# Design review of an antibody Fv against NifW

The starting design is an antibody Fv modelled against a largely helical face of NifW, the nitrogenase-stabilizing/protective protein of Gammaproteobacteria. All structures and outcomes here are computed predictions, with no binding measured.

Target sequence: MNQSTIQQVIANFTSIEQALEHFEIEFDSKFINEYRVPLMKRFNGNLILAKPDDWFSARRALKNAYCKIQRGRLDPHTRSACRGCTTCQRR

Starting design: VH: QVQLVQSGAEMKKPGSSVKVSCKASGGIFNDYTIDWVRQAPGQGLEWMGGIILISGTTKYAEKFQGRLTITADRATNTAYMELSSLRFEDTAIYYCARDEVTDVYAFAFDYWGQGTLVTVSS VL: DIVMTQSPLSLPVTPGEPASISCRSNQSLQKSTAFPLLNWYLQRPGQSPQVLIYFASYRAPGVPDRFSGSGSGTDFTLKISRVEAEDVGVYYCMQALQEPLTFGPGTKVDIK

Here is the predicted structure of the unmutated complex.
Amino acid sequence: MNQSTIQQVIANFTSIEQALEHFEIEFDSKFINEYRVPLMKRFNGNLILAKPDDWFSARRALKNAYCKIQRGRLDPHTRSACRGCTTCQRR
Amino acid sequence: QVQLVQSGAEMKKPGSSVKVSCKASGGIFNDYTIDWVRQAPGQGLEWMGGIILISGTTKYAEKFQGRLTITADRATNTAYMELSSLRFEDTAIYYCARDEVTDVYAFAFDYWGQGTLVTVSS
Amino acid sequence: DIVMTQSPLSLPVTPGEPASISCRSNQSLQKSTAFPLLNWYLQRPGQSPQVLIYFASYRAPGVPDRFSGSGSGTDFTLKISRVEAEDVGVYYCMQALQEPLTFGPGTKVDIK
């Protein structure tokens, strides 16, 4: 019953930075300060949809939210690459 | 800079309908929802419903089911609400409010229109 | 539906003094989410509501740091460390976890 453990960890985050650090996701502090609320919204939405039950799937929910916001900031069209962005990995 | 500009005040008789517009500017229209919230004189805020602009999906509070229609026109970046069978208790200021779309549950209204007073009197 | 309550409903304040507003929900606003889906709005006299606090504790851009939010689960608090004249208005909490979206009844903050 490991679901309650990762869900309890997630529910106890007090900041998006704490979540990023817990899941070992590199981030730029200036980016977080500018996009904090959209990132928090998208992370919550990904959690509702994916209902992760382990560290890796929860990390993916946060990483996908972070990368989605980054790509939207650079080019809302179909650009998939983040120039100099190592966290999201080029496709 | 995002702006939501609403149509002007309306005077209506009981039993009639009112249509209020909310024109969005300064952002990508399809990236958010437009929700409608009303406030009767001296009262609090009441969510009525909203529309997800990219899909056209609408949601209504049960209280307004059958009387409220929310639509959007992508060509003009304008959302509309139409409330029918008006009653005296529908007298209120009607606000539109914006929220960024995340596919689910991201209701944090960051921009609000100026409000549209609808007065229902005989 | 999620029922939201606020306390007090009327809060006369003296400028420079702290103020505290409580908001409660009848079910947790943190189901399967990382951050509580609870927002605070201020409606100044004659104005539209404006967002003050996202996710129980995150100040919206431009909101002075004398405003702070806290809480989790079903119990939330908005604090103003030193009330100023421009803080007069009605403060609403709103749950954003499920439809219908519901607001608290409001707390009217006035200068006494």

Numbering runs sequentially along each chain. In CDR-H3, heavy-chain Asp99 forms a salt bridge with target Lys41, while heavy-chain Val104 rests on target Gly45, Ile48 and Leu49. In CDR-L1, light-chain Ala34 and Phe35 hydrogen-bond through their backbones to target Asn44. Light-chain Tyr54, Phe55 and Tyr58, in and beside CDR-L2, together cover target Arg36, Val37, Met40 and Lys41.

## The heavy-chain loops

The first candidate puts histidine in place of heavy-chain Asp99 and aspartate in place of heavy-chain Glu100. Predicted binding is weaker than for the starting design. Asp99 pairs with target Lys41 and Glu100 leans on target Pro38, whereas the mutant has no reliable pose. Removing the charge opposite the lysine is a plausible cause, though the shorter acid may also matter.

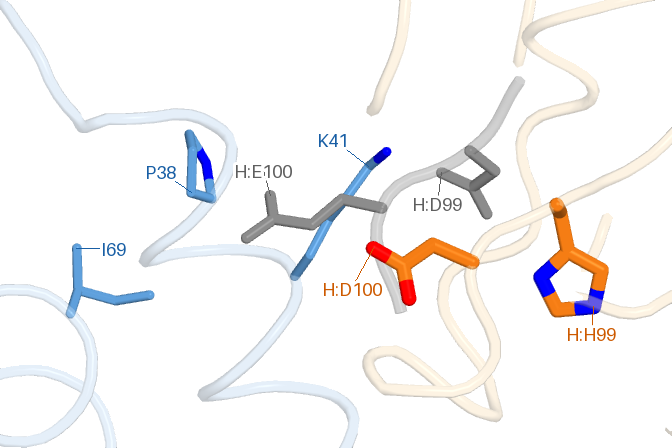
Histidine in place of heavy-chain Asp99 and aspartate in place of Glu100 near target Pro38 and Lys41, with old side chains gray, new ones orange and target residues blue. Each close-up shows one of several predicted models, with close polar atoms joined by dashes; the description keeps to bonds found in a majority of the models.

With leucine in place of heavy-chain Ile28, predicted binding is essentially unchanged. Neither isomer makes lasting contact with the target from this CDR-H1 position. Heavy-chain Tyr105 loses its contact with target Ile48 at no evident cost, and the mutation is not kept.

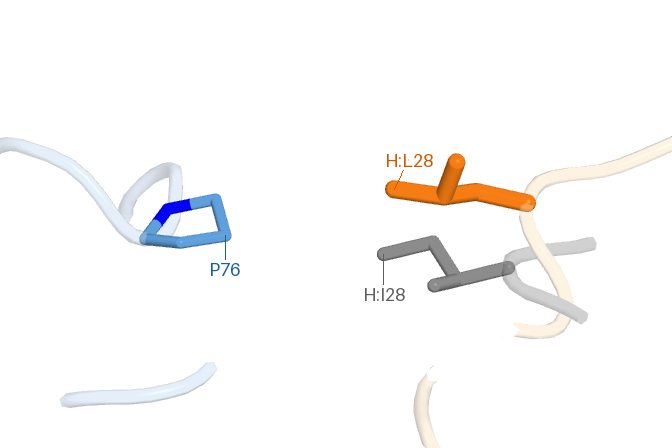
Leucine in place of heavy-chain Ile28, shown with target Pro76.

## The light chain around target Met40 and Asn44

Glutamate in place of light-chain Ala34 weakens predicted binding. The alanine sits against target Phe43 with its backbone bonded to target Asn44, and the mutant cannot be placed with confidence. A long, charged side chain probably fits poorly where a methyl group meets an aromatic ring.

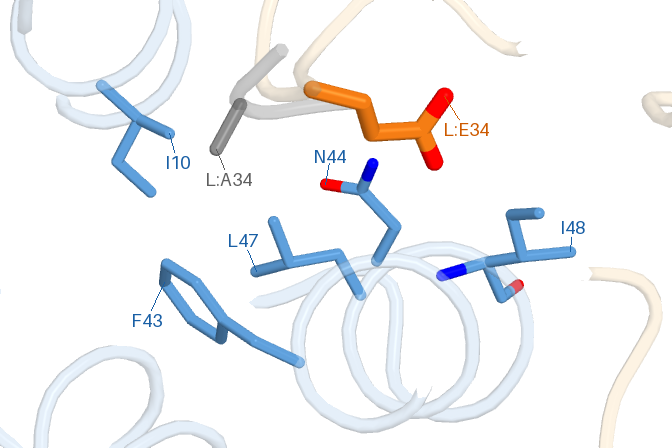
Glutamate in place of light-chain Ala34, near target Phe43, Asn44 and Leu47.

The next candidate has tryptophan in place of light-chain Phe55 and phenylalanine in place of light-chain Tyr58, and its predicted binding is weaker. Phe55 lies across target Val37, Met40 and Lys41, while Tyr58 hydrogen-bonds to the backbone of target Thr14 and Ser15. The new contacts are uncertain, but either the larger ring or the missing hydroxyl could be responsible.

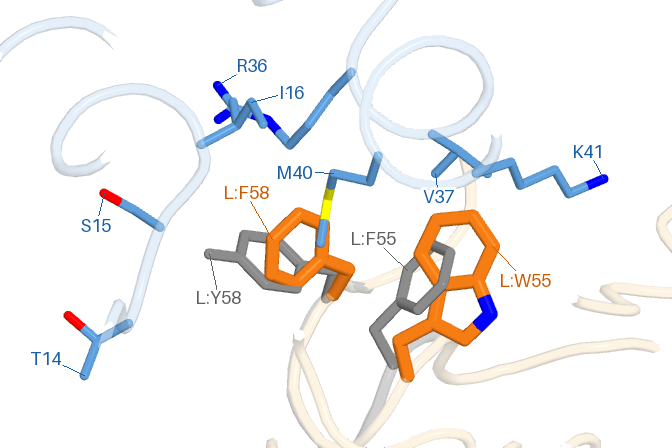
Tryptophan in place of light-chain Phe55 and phenylalanine in place of Tyr58, overlaid on the earlier pose beside target Thr14, Met40 and Lys41.

Predicted binding also weakens with tyrosine in place of light-chain Phe35. The phenylalanine nestles among target Phe13, Ser15, Ile16, Met40, Phe43 and Asn44, and no dependable pose emerges for the tyrosine. This partly hydrophobic pocket may lack room for a hydroxyl, or make it costly to bury.

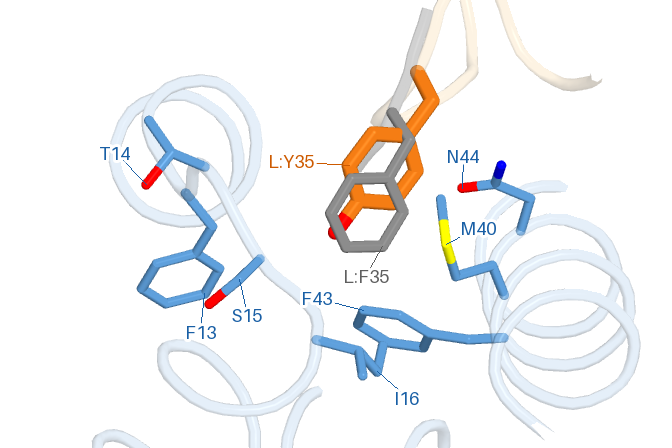
Tyrosine in place of light-chain Phe35, among target Phe13, Ile16, Met40 and Phe43.

Combining tyrosine in place of light-chain Phe35 with leucine in place of light-chain Tyr54 again gives weaker predicted binding. Tyr54, a framework residue, originally touches target Val37, and the mutant's placement is unresolved. The leucine does not rescue the pocket mutation, so the starting design remains the running best.

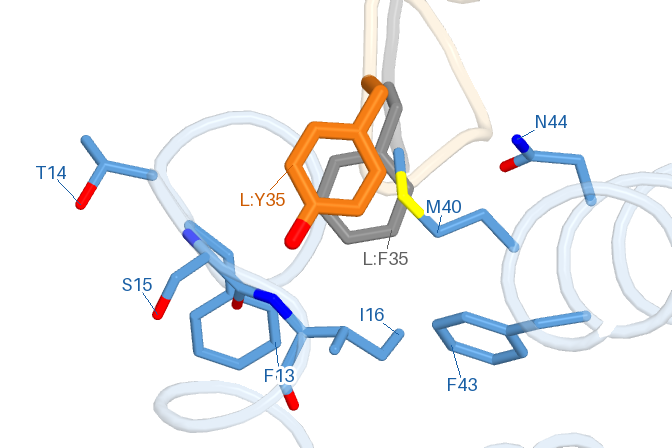
Tyrosine in place of light-chain Phe35 in the double mutant, with target Ile16, Met40 and Asn44.

## The edges near target Arg42 and Ala11

Glutamate in place of heavy-chain Asp103, together with leucine in place of light-chain Gln30, makes predicted binding stronger. Asp103 only grazes target Leu49, whereas the glutamate, one methylene longer, lies against it and reaches a salt bridge with target Arg42. The leucine turns a glancing contact with target Ala11 into nonpolar packing, and heavy-chain Phe107 takes over from heavy-chain Ala106 against target Lys41. Either mutation could supply the gain, and both enter the running best.

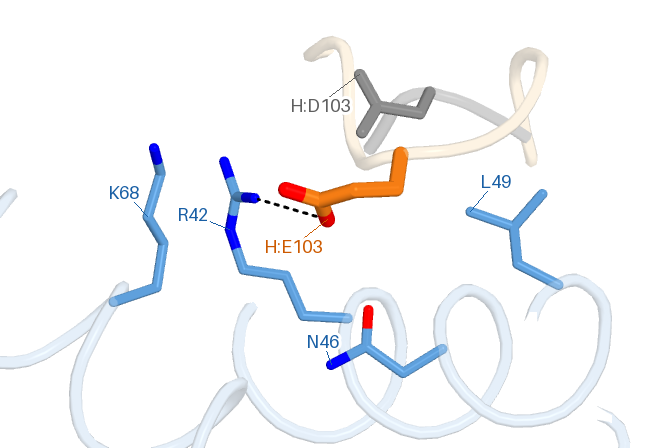
Glutamate in place of heavy-chain Asp103, with target Arg42, Leu49 and Lys68.

## The CDR-L1 pocket and CDR-L2

On this new background, tyrosine in place of light-chain Phe35 and isoleucine in place of light-chain Tyr58 leave predicted binding far weaker. Both original rings touch target Met40, and Tyr58 also lies along target Arg36. The mutant has no trustworthy pose. Trading a flat ring for a branched side chain may compound the cost of the pocket hydroxyl.

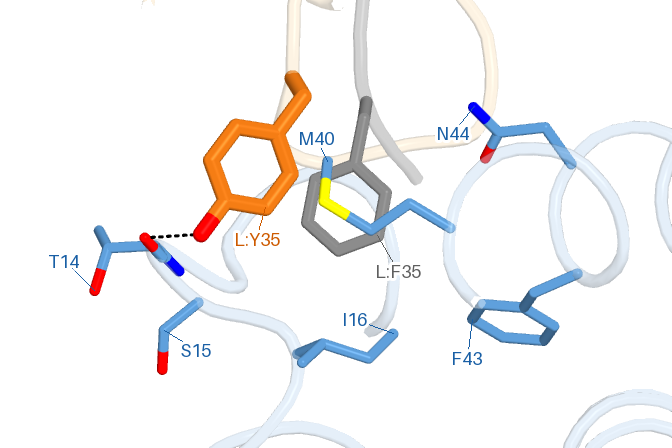
Tyrosine in place of light-chain Phe35, beside target Ser15, Ile16 and Met40.

A candidate with glutamate in place of light-chain Phe55 and leucine in place of light-chain Tyr58 is predicted to bind much more weakly. The original rings cover target Arg36, Met40 and Lys41, and their replacements cannot be located reliably. An acid near a lysine might seem attractive, but this patch appears to need broad surfaces against its long side chains.

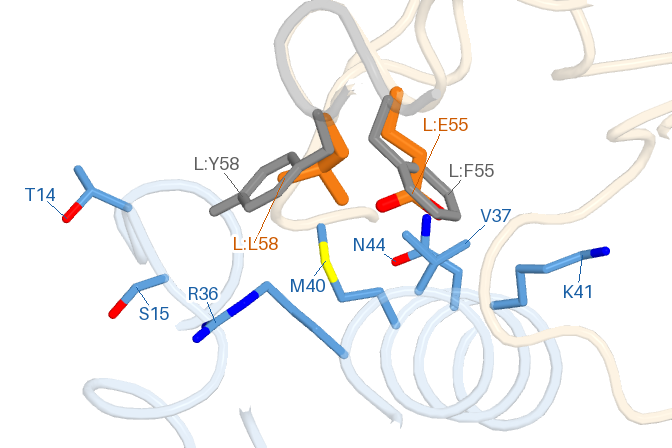
Glutamate in place of light-chain Phe55 and leucine in place of Tyr58, overlaid on the earlier pose near target Arg36, Met40 and Lys41.

Glycine in place of light-chain Phe35 sharply weakens predicted binding. It removes the ring that meets target Ser15, Ile16, Met40 and Asn44, and no convincing pose remains. Glycine could still make the backbone hydrogen bond, but it probably leaves the pocket empty and the loop looser.

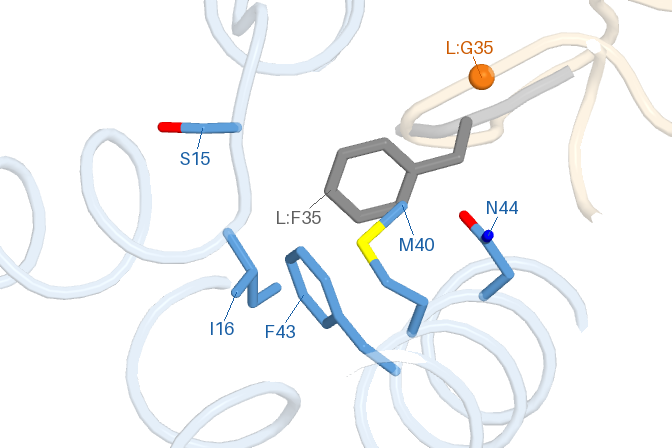
Glycine in place of light-chain Phe35, with target Ile16, Met40 and Asn44.

With leucine in place of light-chain Phe35, predicted binding is again far weaker. The ring's contacts give way to an uncertain pose. Hydrophobicity alone therefore seems insufficient, and the pocket probably depends on the size and flatness of phenylalanine.

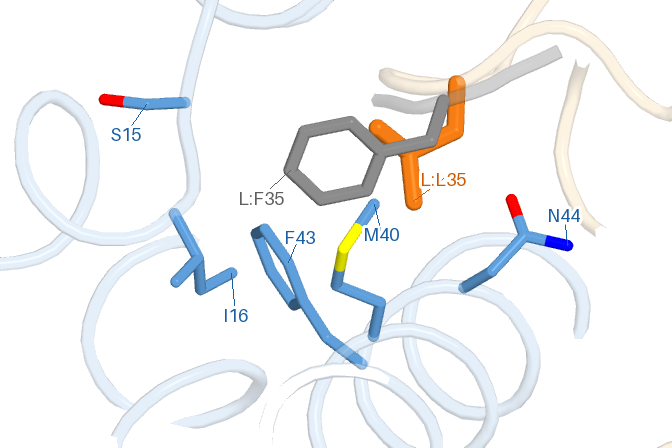
Leucine in place of light-chain Phe35, with target Ile16, Met40 and Phe43.

Histidine in place of light-chain Ala34 gives much weaker predicted binding. Alanine's contacts with target Phe43 and Asn44 have no reliable counterpart in the mutant. Since glutamate also does poorly here, bulk is the likelier shared problem than charge.

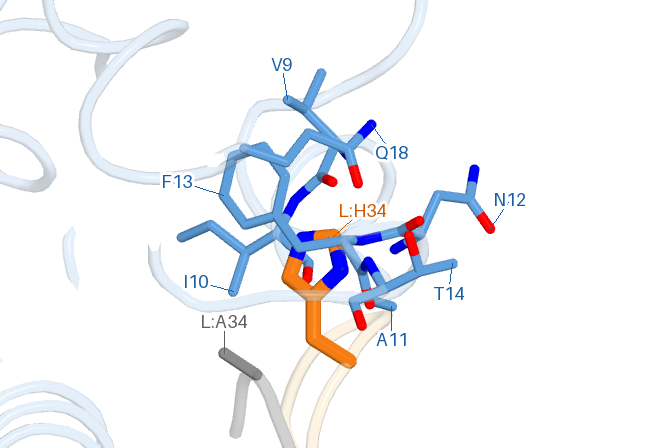
Histidine in place of light-chain Ala34, overlaid on the earlier pose near target Ile10, Ala11 and Phe13.

## Along the helix from target Met40 to Ile48

Predicted binding is weaker with tyrosine in place of heavy-chain Phe107. The phenylalanine touches target Lys41 and Ile48, while the tyrosine holds no consistent contact. Its hydroxyl may keep the ring from settling against the helix.

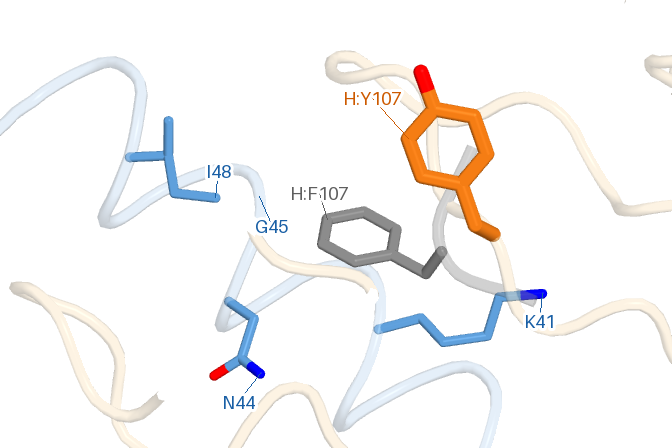
Tyrosine in place of heavy-chain Phe107, with target Lys41, Asn44, Gly45 and Ile48.

Glycine in place of heavy-chain Val101 and valine in place of light-chain Thr33 together strengthen predicted binding. The glycine keeps the backbone hydrogen bond to target Arg42, and the new valine keeps threonine's contacts with target Asn44 and Ile48. Heavy-chain Phe107 loses touch with target Lys41, so the contacts do not explain the gain. A methyl replacing a hydroxyl may suit target Ile48, or glycine may relax CDR-H3. Both mutations are carried forward.

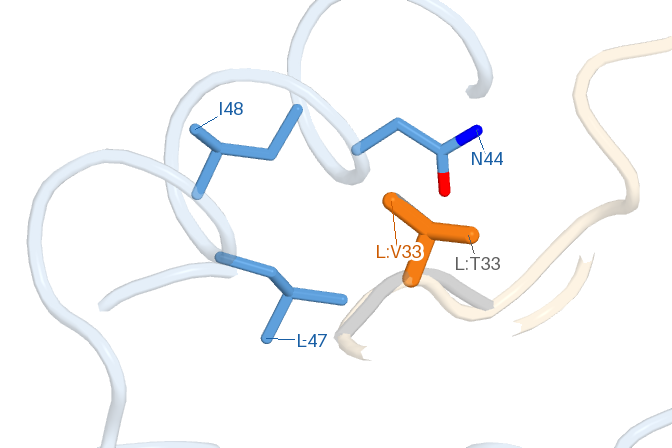
Valine in place of light-chain Thr33, beside target Asn44, Leu47 and Ile48.

Tyrosine in place of light-chain Phe35 and isoleucine in place of light-chain Tyr58 return on the updated running best, and predicted binding is far weaker. This time the new tyrosine hydrogen-bonds to the backbone of target Thr14, but gives up target Ile16 and Asn44, including the backbone bond to the latter. The isoleucine loses target Arg36 and Met40 and merely brushes target Val37. The added hydrogen bond apparently cannot repay these losses.

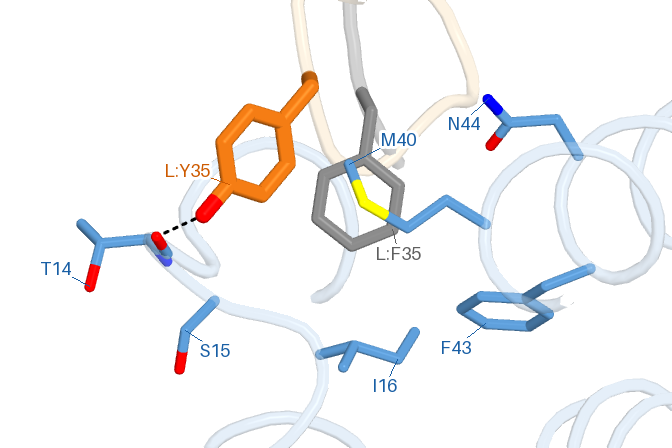
Tyrosine in place of light-chain Phe35, with target Thr14, Ile16, Met40 and Asn44.

With phenylalanine in place of light-chain Leu38, predicted binding is stronger. Neither residue steadily touches the target, but heavy-chain Phe107 gains contact with target Lys41 and Asn44. The larger ring may support CDR-H3 from within the Fv, and it joins the running best.

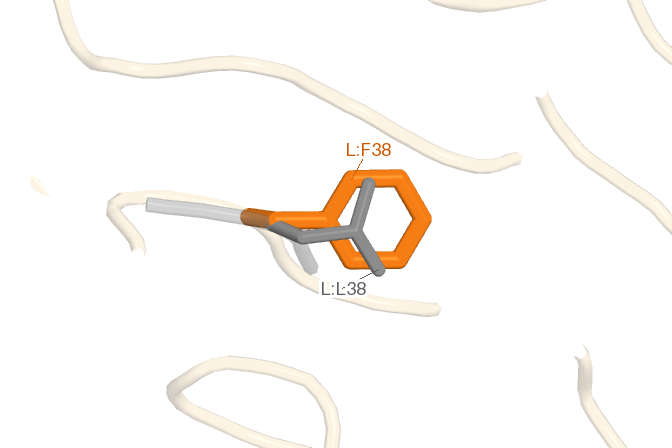
Phenylalanine in place of light-chain Leu38, with no target residue near enough to draw.

Glutamate in place of heavy-chain Asp110, with threonine back in place of light-chain Val33, makes predicted binding much weaker. Both acids form a salt bridge with target Lys41, and threonine touches target Asn44 and Ile48 as valine does. Elsewhere, heavy-chain Phe107 loses target Asn44, Gly45 and Ile48, while heavy-chain Ile28 picks up target Tyr35. Displacement of Phe107 may explain the drop, though neither mutation can be singled out.

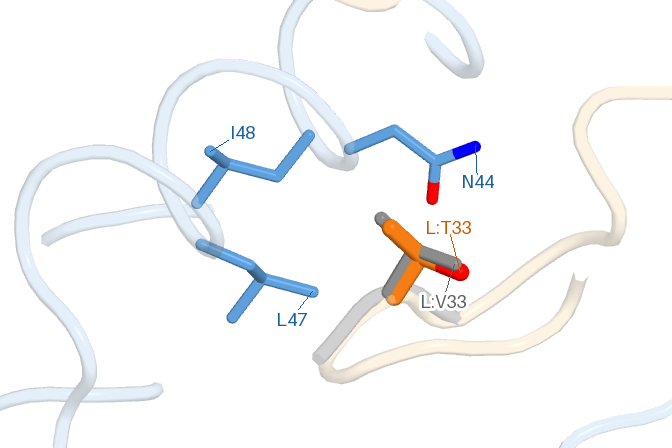
Threonine in place of light-chain Val33, beside target Asn44, Leu47 and Ile48.

## The interface as a whole

The best design overall is the candidate that introduces light-chain Phe38. It also carries light-chain Leu30 and Val33 and heavy-chain Gly101 and Glu103. Its modelled interface is confident, and its predicted binding is far stronger than that of the starting design.

Final design: VH: QVQLVQSGAEMKKPGSSVKVSCKASGGIFNDYTIDWVRQAPGQGLEWMGGIILISGTTKYAEKFQGRLTITADRATNTAYMELSSLRFEDTAIYYCARDEGTEVYAFAFDYWGQGTLVTVSS VL: DIVMTQSPLSLPVTPGEPASISCRSNQSLLKSVAFPLFNWYLQRPGQSPQVLIYFASYRAPGVPDRFSGSGSGTDFTLKISRVEAEDVGVYYCMQALQEPLTFGPGTKVDIK

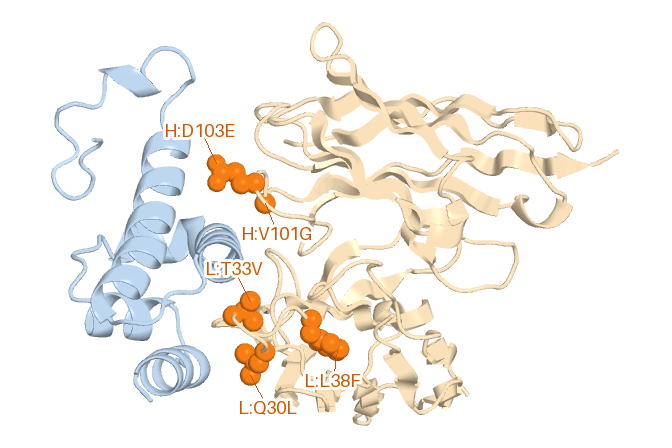
The final complex, with the target pale blue, the binder pale orange and side chains that differ from the start as orange spheres.

On the heavy chain, the predictions favor acids facing the target's basic residues: Asp99 and Asp110 at target Lys41, and the longer Glu103 reaching target Arg42 and Lys68. They also favor nonpolar cover around target Gly45, Ile48 and Leu49, supplied by heavy-chain Val104 and Phe107 and light-chain Val33. Light-chain Phe38 appears to help indirectly. The other retained mutations arrive in pairs, so their individual worth is unresolved.

On the light chain, the predictions favor a small Ala34 and an unsubstituted ring at Phe35, both bonded through the backbone to target Asn44, with aromatic Phe55 and Tyr58 over target Met40. The changes to avoid are extra bulk at light-chain position 34, a smaller side chain at light-chain position 35, a hydroxyl on light-chain Phe35 or heavy-chain Phe107, and removal of both CDR-L2 rings.